An antibody Fv against a Flavobacterium RelE/ParE family toxin

The binder covered one face of a target helix, the loop that follows it, and parts of a nearby turn and strand, a surface that mixed hydrophobic, polar and charged side chains. The target was a type II toxin-antitoxin system RelE/ParE family toxin from an unclassified Flavobacterium, possibly a single domain of the protein. All structures and binding outcomes here were predicted by computation, and none was measured.

Target sequence: MIADKVAETIFNSTEILKTQPEIFKLDTQKVNNDGSFRIYYVYDYSISYRITDNSIQILRVRHNARKSKKLPWKT

Starting heavy-chain and light-chain variable domains: VH: EVQLQQSGGELAKPGASVKMSCKSSGYTSTYETLHWAKQAAGAGLEWIGYINPQSGRTAYNAAFKGKATLAADKSSSTAYMAAAALTSEDSAVYYCARFDDDGLLYWGQGTTLTVSS VL: DVLMTQAPLTLPVSLGDQASISCRSSQANKNPVLRQLIEWYLQKPGQSPALLIYKVSNRASGVPDRFSGSGSGTDFTLKISRVEAEDLGVYYCFQLMQLPNTFGGGTKLEIK

Structure prediction before any mutation:
């Protein structure tokens, strides 16, 4: 199924983080990012992760047809 | 602006060891990697490996494992590459380069190593 | 290891010509994110290399729009629409898809 293919591709994309966790960009939506919070995209999914001293933490896999915005609307 | 300043040229005899440095100035991000490359005279670039200066984590091209050793000193913002058991085949310019999100954006000026008998 | 093969080895041009440099990887990466980790560098005479293109087709900051990158699978191309004297030097492709990261053998762009 297409959904199973997408999930497999996302999972396989995390293999590079075992050896080159710094390869992807800083997550600019993360306030006070010390350089450890990173994000990349596979298809229309974003994968957010954190580099720690001992591990790579996958924080979120989110379907997103467009980039997140900060929208502080008050009506 | 980030700048990488490499140590001066080295002249060595076969069998000796050398240690060259790469000092960062300007803005320095944590969790960025510093890469090293070799360029022999008239030849192309060869990737040696990288070090994460914050964690000390390294990765090496197998061709340089046992030849090159990467280290970093966070307090002085300086990275080092040591090379042992030198031969004339180690004669080259050695570059350090800092990985930014987009690639190896900042390069040192190169350190020339000459190994002569 | 992923071998990056460039062609031609030497590319003689006249100023104002279009130039095209190819780079081929010895294996494809099936993951769409990882297969995009292809870069181009220019090393001008007597200088350190400088980043031109990242992720196949994105120009680094300050790189003129006469430089363009393209490609997919195993085949990648750098084009210069109108060669200027400052463009002369050796061009390298570079892959970050897996360790060891590897450079292509280089293409020397020179005046004929």
């Amino acid at each position: 199924m297409i959904a199973d293919k997408v999930a497999e591709t996302i999972f396989n994309s995390t293999e590079i983080l075992k050896t080159q966790p710094e390869i992807f960009k800083l997550d600019t939506q993360k306030v006070n990012n010390d350089g450890s919070f990173r994000i990349y995209y596979v298809y229309d999914y974003s994968i957010s992760y954190r580099i720690t001293d001992n591990s790579i933490q996958i924080l979120r896999v989110r379907h997103n047809a467009r980039k997140s915005k900060k929208l502080p609307w008050k009506t | 602006e980030v700048q990488l300043q490499q140590s001066g040229g080295e002249l060595a005899k076969p069998g000796a060891s050398v240690k060259m440095s790469c000092k960062s100035s300007g803005y320095t991000s944590t969790y960025e990697t510093l890469h090293w490359a070799k360029q022999a005279a008239g030849a192309g670039l060869e990737w040696i490996g990288y070090i994460n200066p914050q964690s000390g984590r390294t990765a090496y091209n197998a061709a340089f494992k046992g030849k090159a050793t990467l280290a970093a000193d966070k307090s002085s913002s300086t990275a080092y590459m040591a090379a042992a058991a030198l031969t004339s085949e180690d004669s080259a310019v050695y570059y350090c380069a800092r990985f930014d999100d987009d690639g190896l954006l900042y390069w040192g000026q190169g350190t020339t190593l000459t190994v002569s008998s | 290891d992923v071998l990056m093969t460039q062609a031609p080895l030497t590319l003689p041009v006249s100023l104002g010509d279009q130039a095209s440099i190819s780079c081929r990887s010895s294996q494809a990466n099936k993951n769409p994110v990882l297969r995009q980790l292809i870069e181009w560098y220019l090393q001008k005479p007597g200088q350190s290399p400088a980043l031109l293109i990242y992720k196949v087709s994105n120009r680094a900051s300050g790189v003129p729009d006469r430089f363009s990158g393209s490609g997919s699978g195993t085949d990648f191309t750098l084009k210069i629409s109108r060669v200027e004297a400052e463009d002369l030097g050796v061009y390298y492709c570079f892959q970050l898809m897996q360790l060891p990261n590897t450079f292509g053998g280089g293409t020397k762009l020179e005046i004929k």

Residues are numbered sequentially along each chain. Each round made one substitution in the reference, the best design up to that point, and was judged against it. A substitution was carried forward only where stated.

Round 1. For light-chain Leu99Asn, the verdict was an impaired binder by prediction. In CDR-L3, the leucine had packed against target Thr19 and Gln20, and with asparagine no reliable complex emerged. A polar amide was probably a poor replacement for this nonpolar cover, even beside polar target residues.

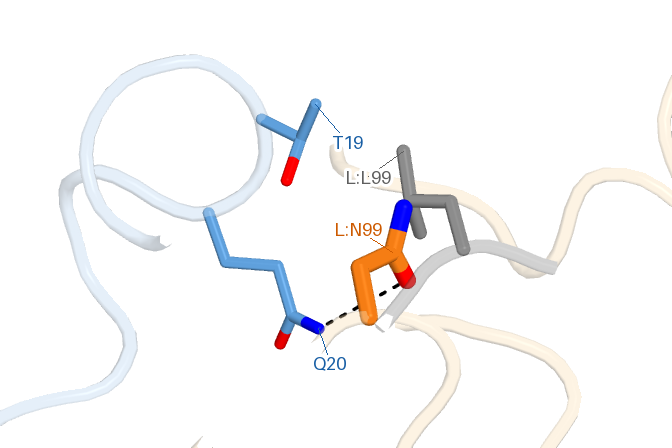
Light-chain Leu99Asn beside target Thr19 and Gln20, with the old side chain gray, the new one orange and the target's residues blue. Dashes in these pictures mark polar contacts in a single prediction; the text follows the consensus of the predictions, so the two can differ.

Round 2. Under light-chain Lys55Val, predicted affinity moved sharply downward. This CDR-L2 lysine had sat close to target Lys25, so removing it might have relieved a repulsion, yet the valine variant could not be placed on the target with confidence. The contacts did not explain the loss.

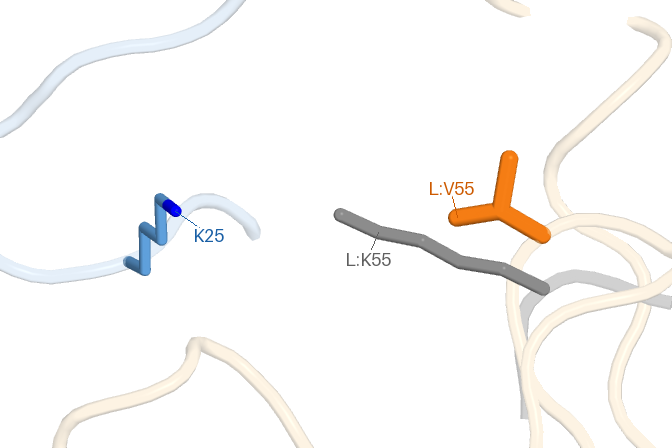
Light-chain Lys55Val with target Lys25.

Round 3. In the heavy-chain Arg57Ile variant, predicted recognition of the target was far poorer. The CDR-H2 arginine had formed a salt bridge with target Glu22, packed on Pro21 and hydrogen-bonded to the backbone of Thr19. Isoleucine offers neither a charge nor a side-chain hydrogen-bond donor, which may be why the variant had no dependable binding mode.

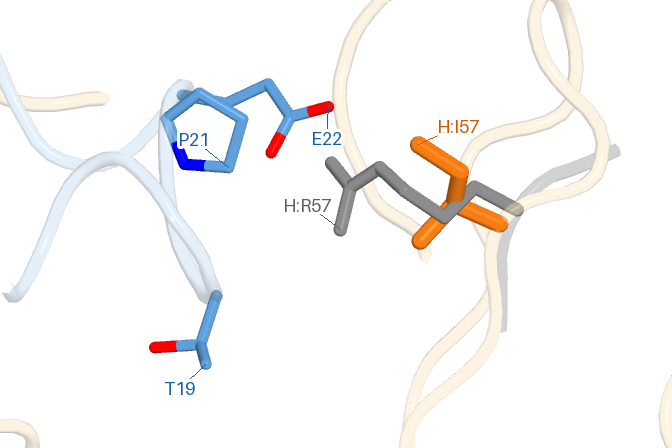
Heavy-chain Arg57Ile, laid onto the earlier design's pose, with target Thr19, Pro21 and Glu22.

Round 4. Relative to the reference, heavy-chain Arg57Lys made the modelled interaction much weaker. Lysine kept a positive charge that could in principle pair with target Glu22, but the position of the binder again became uncertain. Charge alone seemed insufficient, and the site probably relied on arginine's longer reach and flat guanidinium group.

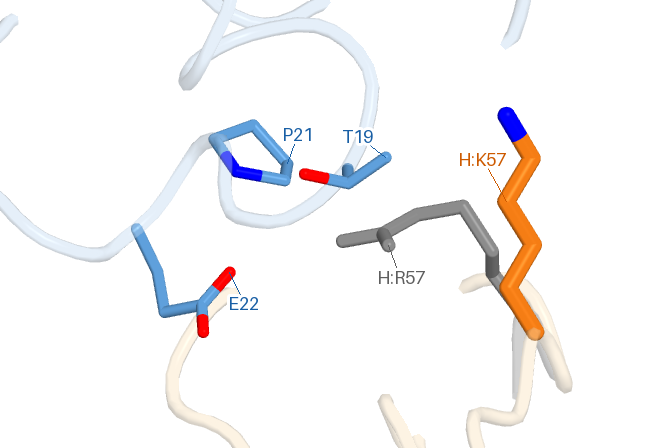
Heavy-chain Arg57Lys with target Thr19, Pro21 and Glu22.

Round 5. With light-chain Leu96Tyr, predicted affinity diminished. The CDR-L3 leucine had packed on target Ile23 and made a backbone hydrogen bond to Gln20, and tyrosine kept only the packing. Heavy-chain Tyr50 and Arg57 lost their hydrogen bonds to the target's Thr19 backbone, and heavy-chain Phe99 left Ile23. In exchange, heavy-chain Tyr31 hydrogen-bonded to the backbone of target Asp34, heavy-chain Asn52 packed on target Glu22, and light-chain Leu37 reached Ile23. The bulky ring appeared to have shifted the fit of both chains.

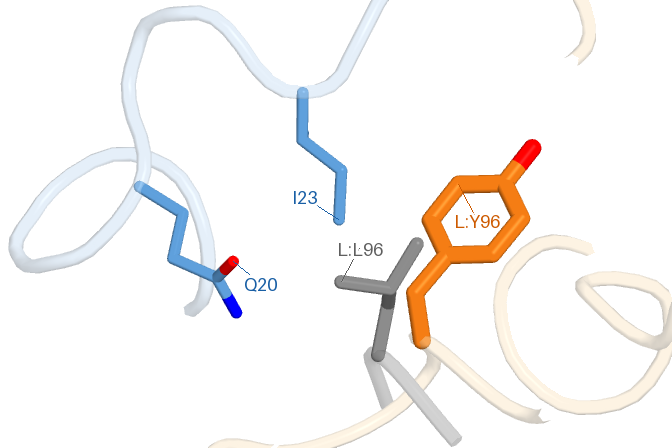
Light-chain Leu96Tyr with target Gln20 and Ile23.

Round 6. When the binder underwent heavy-chain Arg57Trp, its complex was predicted to form far less readily. No trustworthy arrangement was found for the variant. Tryptophan has a flat surface that might stack on target Pro21, but it cannot make a salt bridge with Glu22, so size and flatness apparently did not replace arginine either.

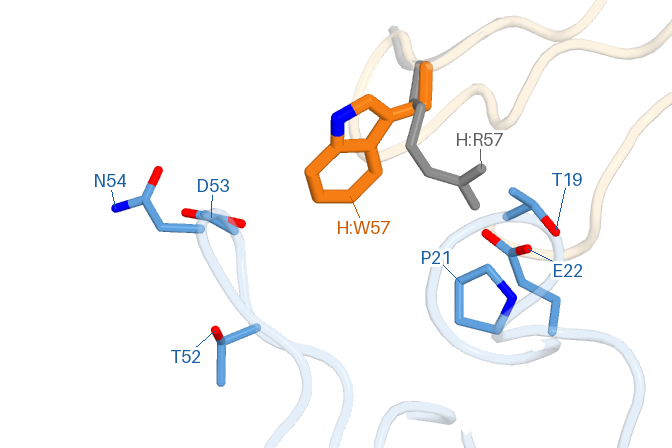
Heavy-chain Arg57Trp, laid onto the earlier design's pose, with target Thr19, Pro21 and Glu22 among the residues drawn.

Round 7. Heavy-chain Tyr31Thr was judged an improved binder in the predictions and became the reference. The CDR-H1 tyrosine had packed on target Asp34 and Gly35. Threonine kept the Gly35 contact and the backbone hydrogen bond to target Arg38 but no longer touched Asp34, and heavy-chain Arg57 lost its hydrogen bond to target Thr19. A smaller side chain may have sat more comfortably against this turn, though the contacts alone did not account for the gain.

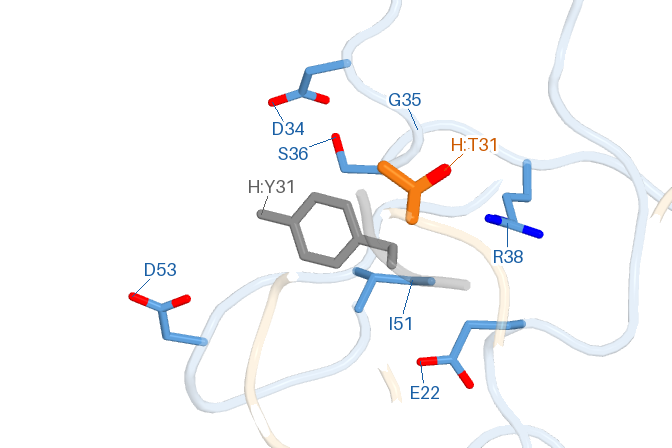
Heavy-chain Tyr31Thr with target residues including Asp34, Gly35 and Arg38.

Round 8. Under light-chain Asn101Ile, computed affinity fell steeply. The CDR-L3 asparagine had hydrogen-bonded to target Gln20, and with isoleucine the complex could not be modelled reliably. An amide can both donate and accept hydrogen bonds, so a hydrocarbon in its place probably left the glutamine without a partner.

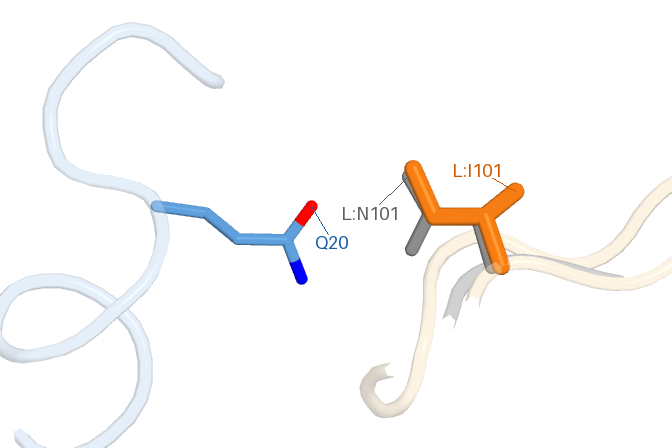
Light-chain Asn101Ile, laid onto the earlier design's pose, with target Gln20.

Round 9. In the light-chain Asn101Leu variant, recognition was predicted to be much poorer. Leucine is closer to asparagine in shape than isoleucine is, yet it too gave no convincing placement. This pointed to the missing hydrogen bond with target Gln20, more than to side-chain branching, as the likely cause.

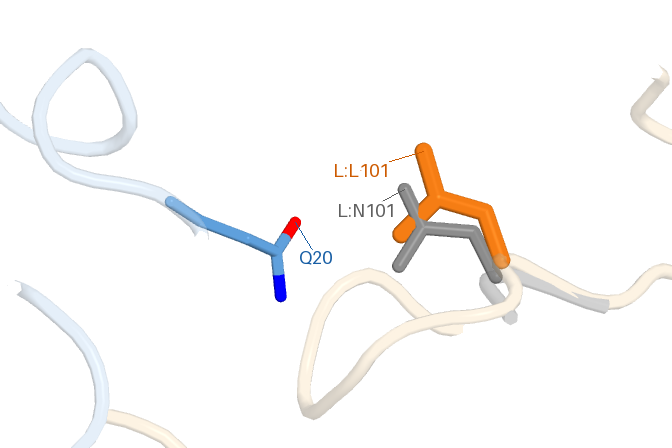
Light-chain Asn101Leu, laid onto the earlier design's pose, with target Gln20.

Round 10. Relative to the reference, light-chain Leu34Ile made the predicted interaction stronger, and it was carried forward. Both residues at this CDR-L1 position packed on Ile16 of the target helix. Isoleucine has the same size and nonpolar character but branches nearer the backbone, so the gain plausibly came from a closer fit at an existing contact.

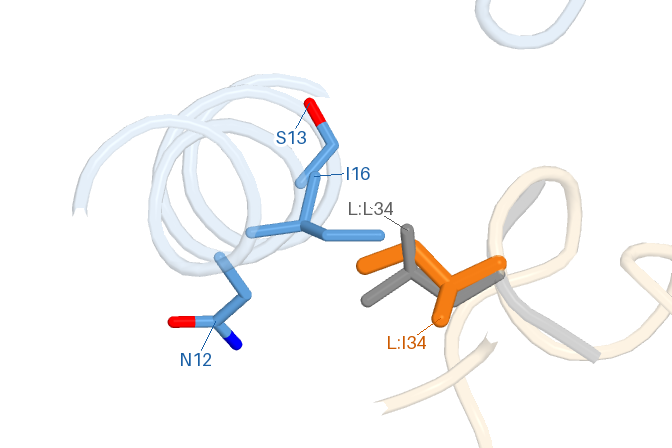
Light-chain Leu34Ile with target Asn12, Ser13 and Ile16.

Round 11. With light-chain Leu96Val, expected affinity was greatly diminished. Valine kept both the backbone hydrogen bond to target Gln20 and the packing on Ile23, and the losses lay elsewhere. Heavy-chain Tyr50 lost its hydrogen bond to target Thr19, heavy-chain Phe99 came away from Ile23, and light-chain Pro32 from target Tyr43. The shorter side chain may have held the target at a slightly different angle.

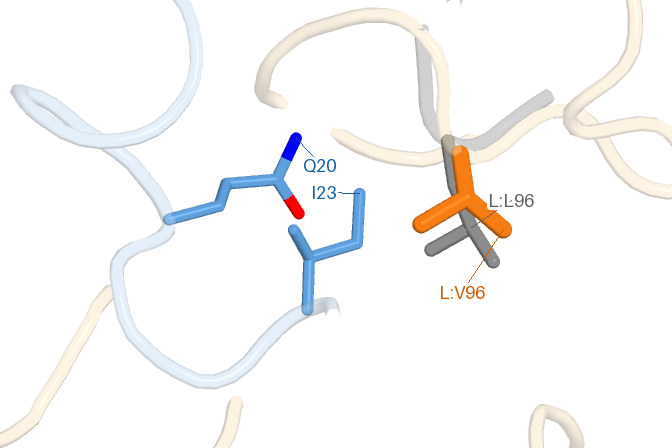
Light-chain Leu96Val with target Gln20 and Ile23.

Round 12. When the binder underwent heavy-chain Ser29Ile, the complex was predicted to form about as readily, and the reference stood. Neither residue at this CDR-H1 position made steady contact with the target, so the added hydrophobic surface presumably had nothing to act on.

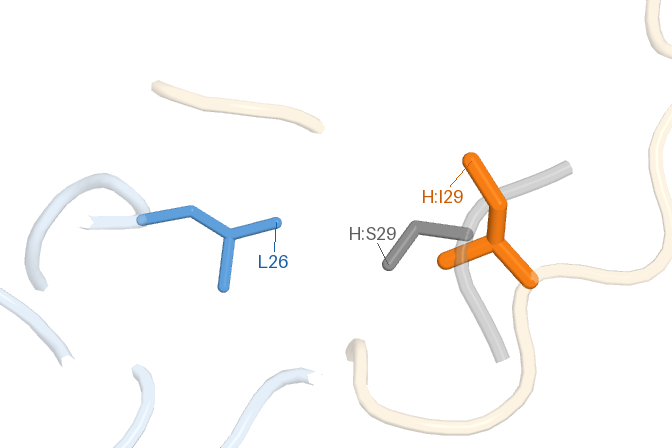
Heavy-chain Ser29Ile with target Leu26.

Round 13. For light-chain Leu96Met, the computed verdict was an improved binder, which became the reference. Like leucine, methionine packed on target Ile23 and made the backbone hydrogen bond to Gln20. Its long, flexible side chain may have filled a space for which valine was too short and tyrosine too bulky.

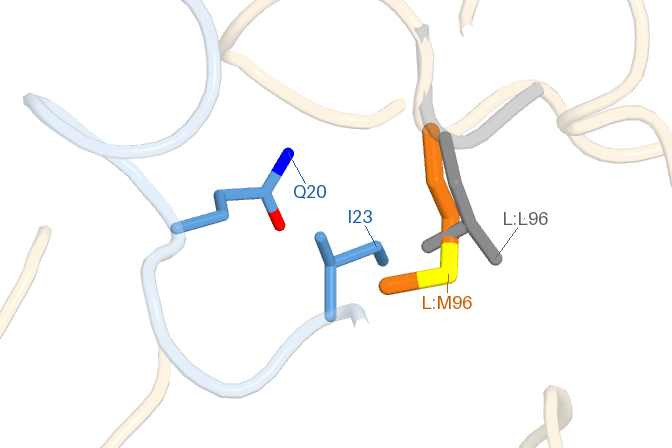
Light-chain Leu96Met with target Gln20 and Ile23.

Round 14. Under heavy-chain Arg57Tyr, modelled affinity dropped a long way. In this reference the arginine packed on target Pro21 and formed its salt bridge with Glu22, whereas tyrosine only grazed Thr19. Together with isoleucine, lysine and tryptophan, this suggested that the site needed both the charge and the shape of arginine.

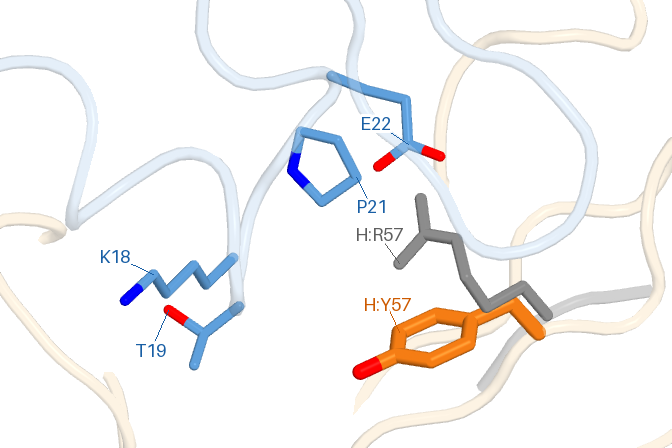
Heavy-chain Arg57Tyr with target Lys18, Thr19, Pro21 and Glu22.

Round 15. Light-chain Asn101Leu was tried again, now alongside light-chain Ile34 and Met96, and predicted recognition was far poorer. The hydrogen bond to target Gln20 gave way to a faint contact. Light-chain Ile34 also lost its packing on target Ser13, and light-chain Leu37 its packing on target Ile23, suggesting that the asparagine helped to seat the wider light-chain surface.

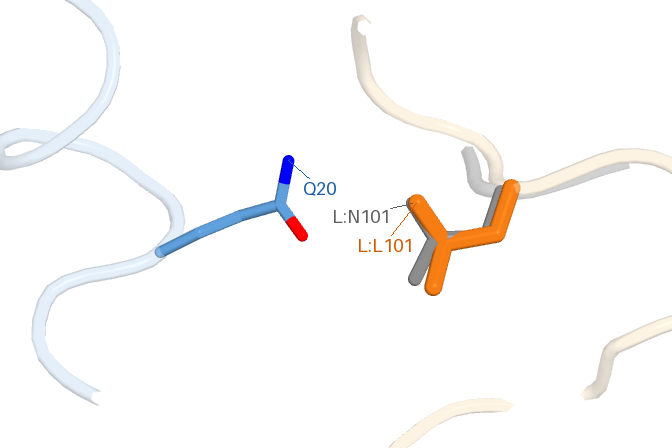
Light-chain Asn101Leu with target Gln20.

Round 16. Relative to the reference, heavy-chain Glu32Arg made the predicted interaction neither clearly stronger nor weaker, and it was not kept. The CDR-H1 glutamate had formed a salt bridge with target Arg38, and arginine put a like charge there instead. The bridge apparently contributed little, perhaps because water screened the charges.

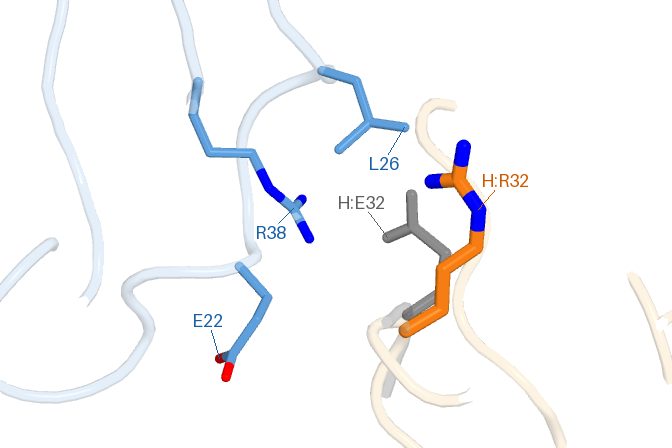
Heavy-chain Glu32Arg with target Glu22, Leu26 and Arg38.

Round 17. With heavy-chain Phe99Ile, computed affinity was severely diminished. The CDR-H3 phenylalanine had packed on target Ile23, and the isoleucine variant lacked a well-defined complex. Hydrophobicity alone seemed not to be enough, since the reach and broad face of the ring were probably needed.

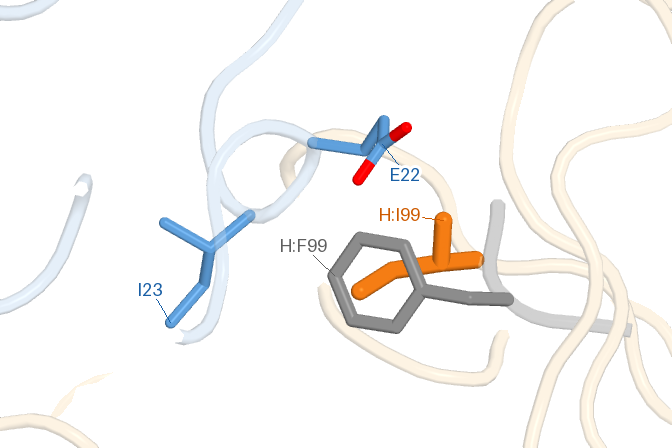
Heavy-chain Phe99Ile with target Glu22 and Ile23.

The best design overall was that of round 13, carrying heavy-chain Tyr31Thr and light-chain Leu34Ile and Leu96Met. It was predicted to bind far better than the starting design, with a confidently modelled interface.

Final sequences: VH: EVQLQQSGGELAKPGASVKMSCKSSGYTSTTETLHWAKQAAGAGLEWIGYINPQSGRTAYNAAFKGKATLAADKSSSTAYMAAAALTSEDSAVYYCARFDDDGLLYWGQGTTLTVSS VL: DVLMTQAPLTLPVSLGDQASISCRSSQANKNPVIRQLIEWYLQKPGQSPALLIYKVSNRASGVPDRFSGSGSGTDFTLKISRVEAEDLGVYYCFQMMQLPNTFGGGTKLEIK

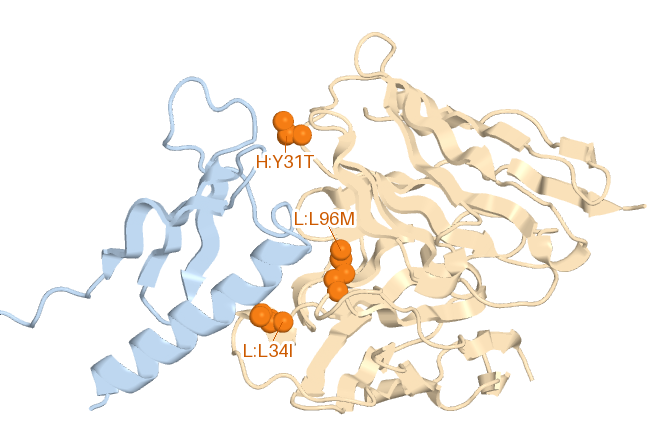
The whole final complex, with the target pale blue, the binder pale orange and the side chains that differ from the start as orange spheres.

The predictions favored a binder centered on the target's stretch from Thr19 to Ile23. Target Glu22 was best served by heavy-chain Arg57, which also covered Pro21, with a further hydrogen bond from heavy-chain Asn52. Target Gln20 called for a hydrogen-bonding partner, light-chain Asn101, and for nonpolar packing from light-chain Leu99, while heavy-chain Tyr50 bonded to the target's Thr19 backbone. Around target Ile23, the preferred pairing was an aromatic ring at heavy-chain 99 and a flexible methionine at light-chain 96, with light-chain Leu37 alongside.

Farther out, the predictions favored isoleucine at light-chain 34 against target Ser13 and Ile16, and a small threonine at heavy-chain 31 against target Gly35. Heavy-chain positions 29 and 32 tolerated the substitutions tried but gained nothing from them. The changes to avoid were replacing heavy-chain Arg57, even with lysine, putting hydrocarbon at light-chain 101 or an amide at light-chain 99, giving up the ring at heavy-chain 99, and making light-chain 96 short or bulky. Light-chain Lys55 was also better kept than changed to valine, despite its like-charged neighbor on the target. Overall, the predictions rewarded keeping the central polar contacts intact while adjusting the size and shape of the side chains packed around them.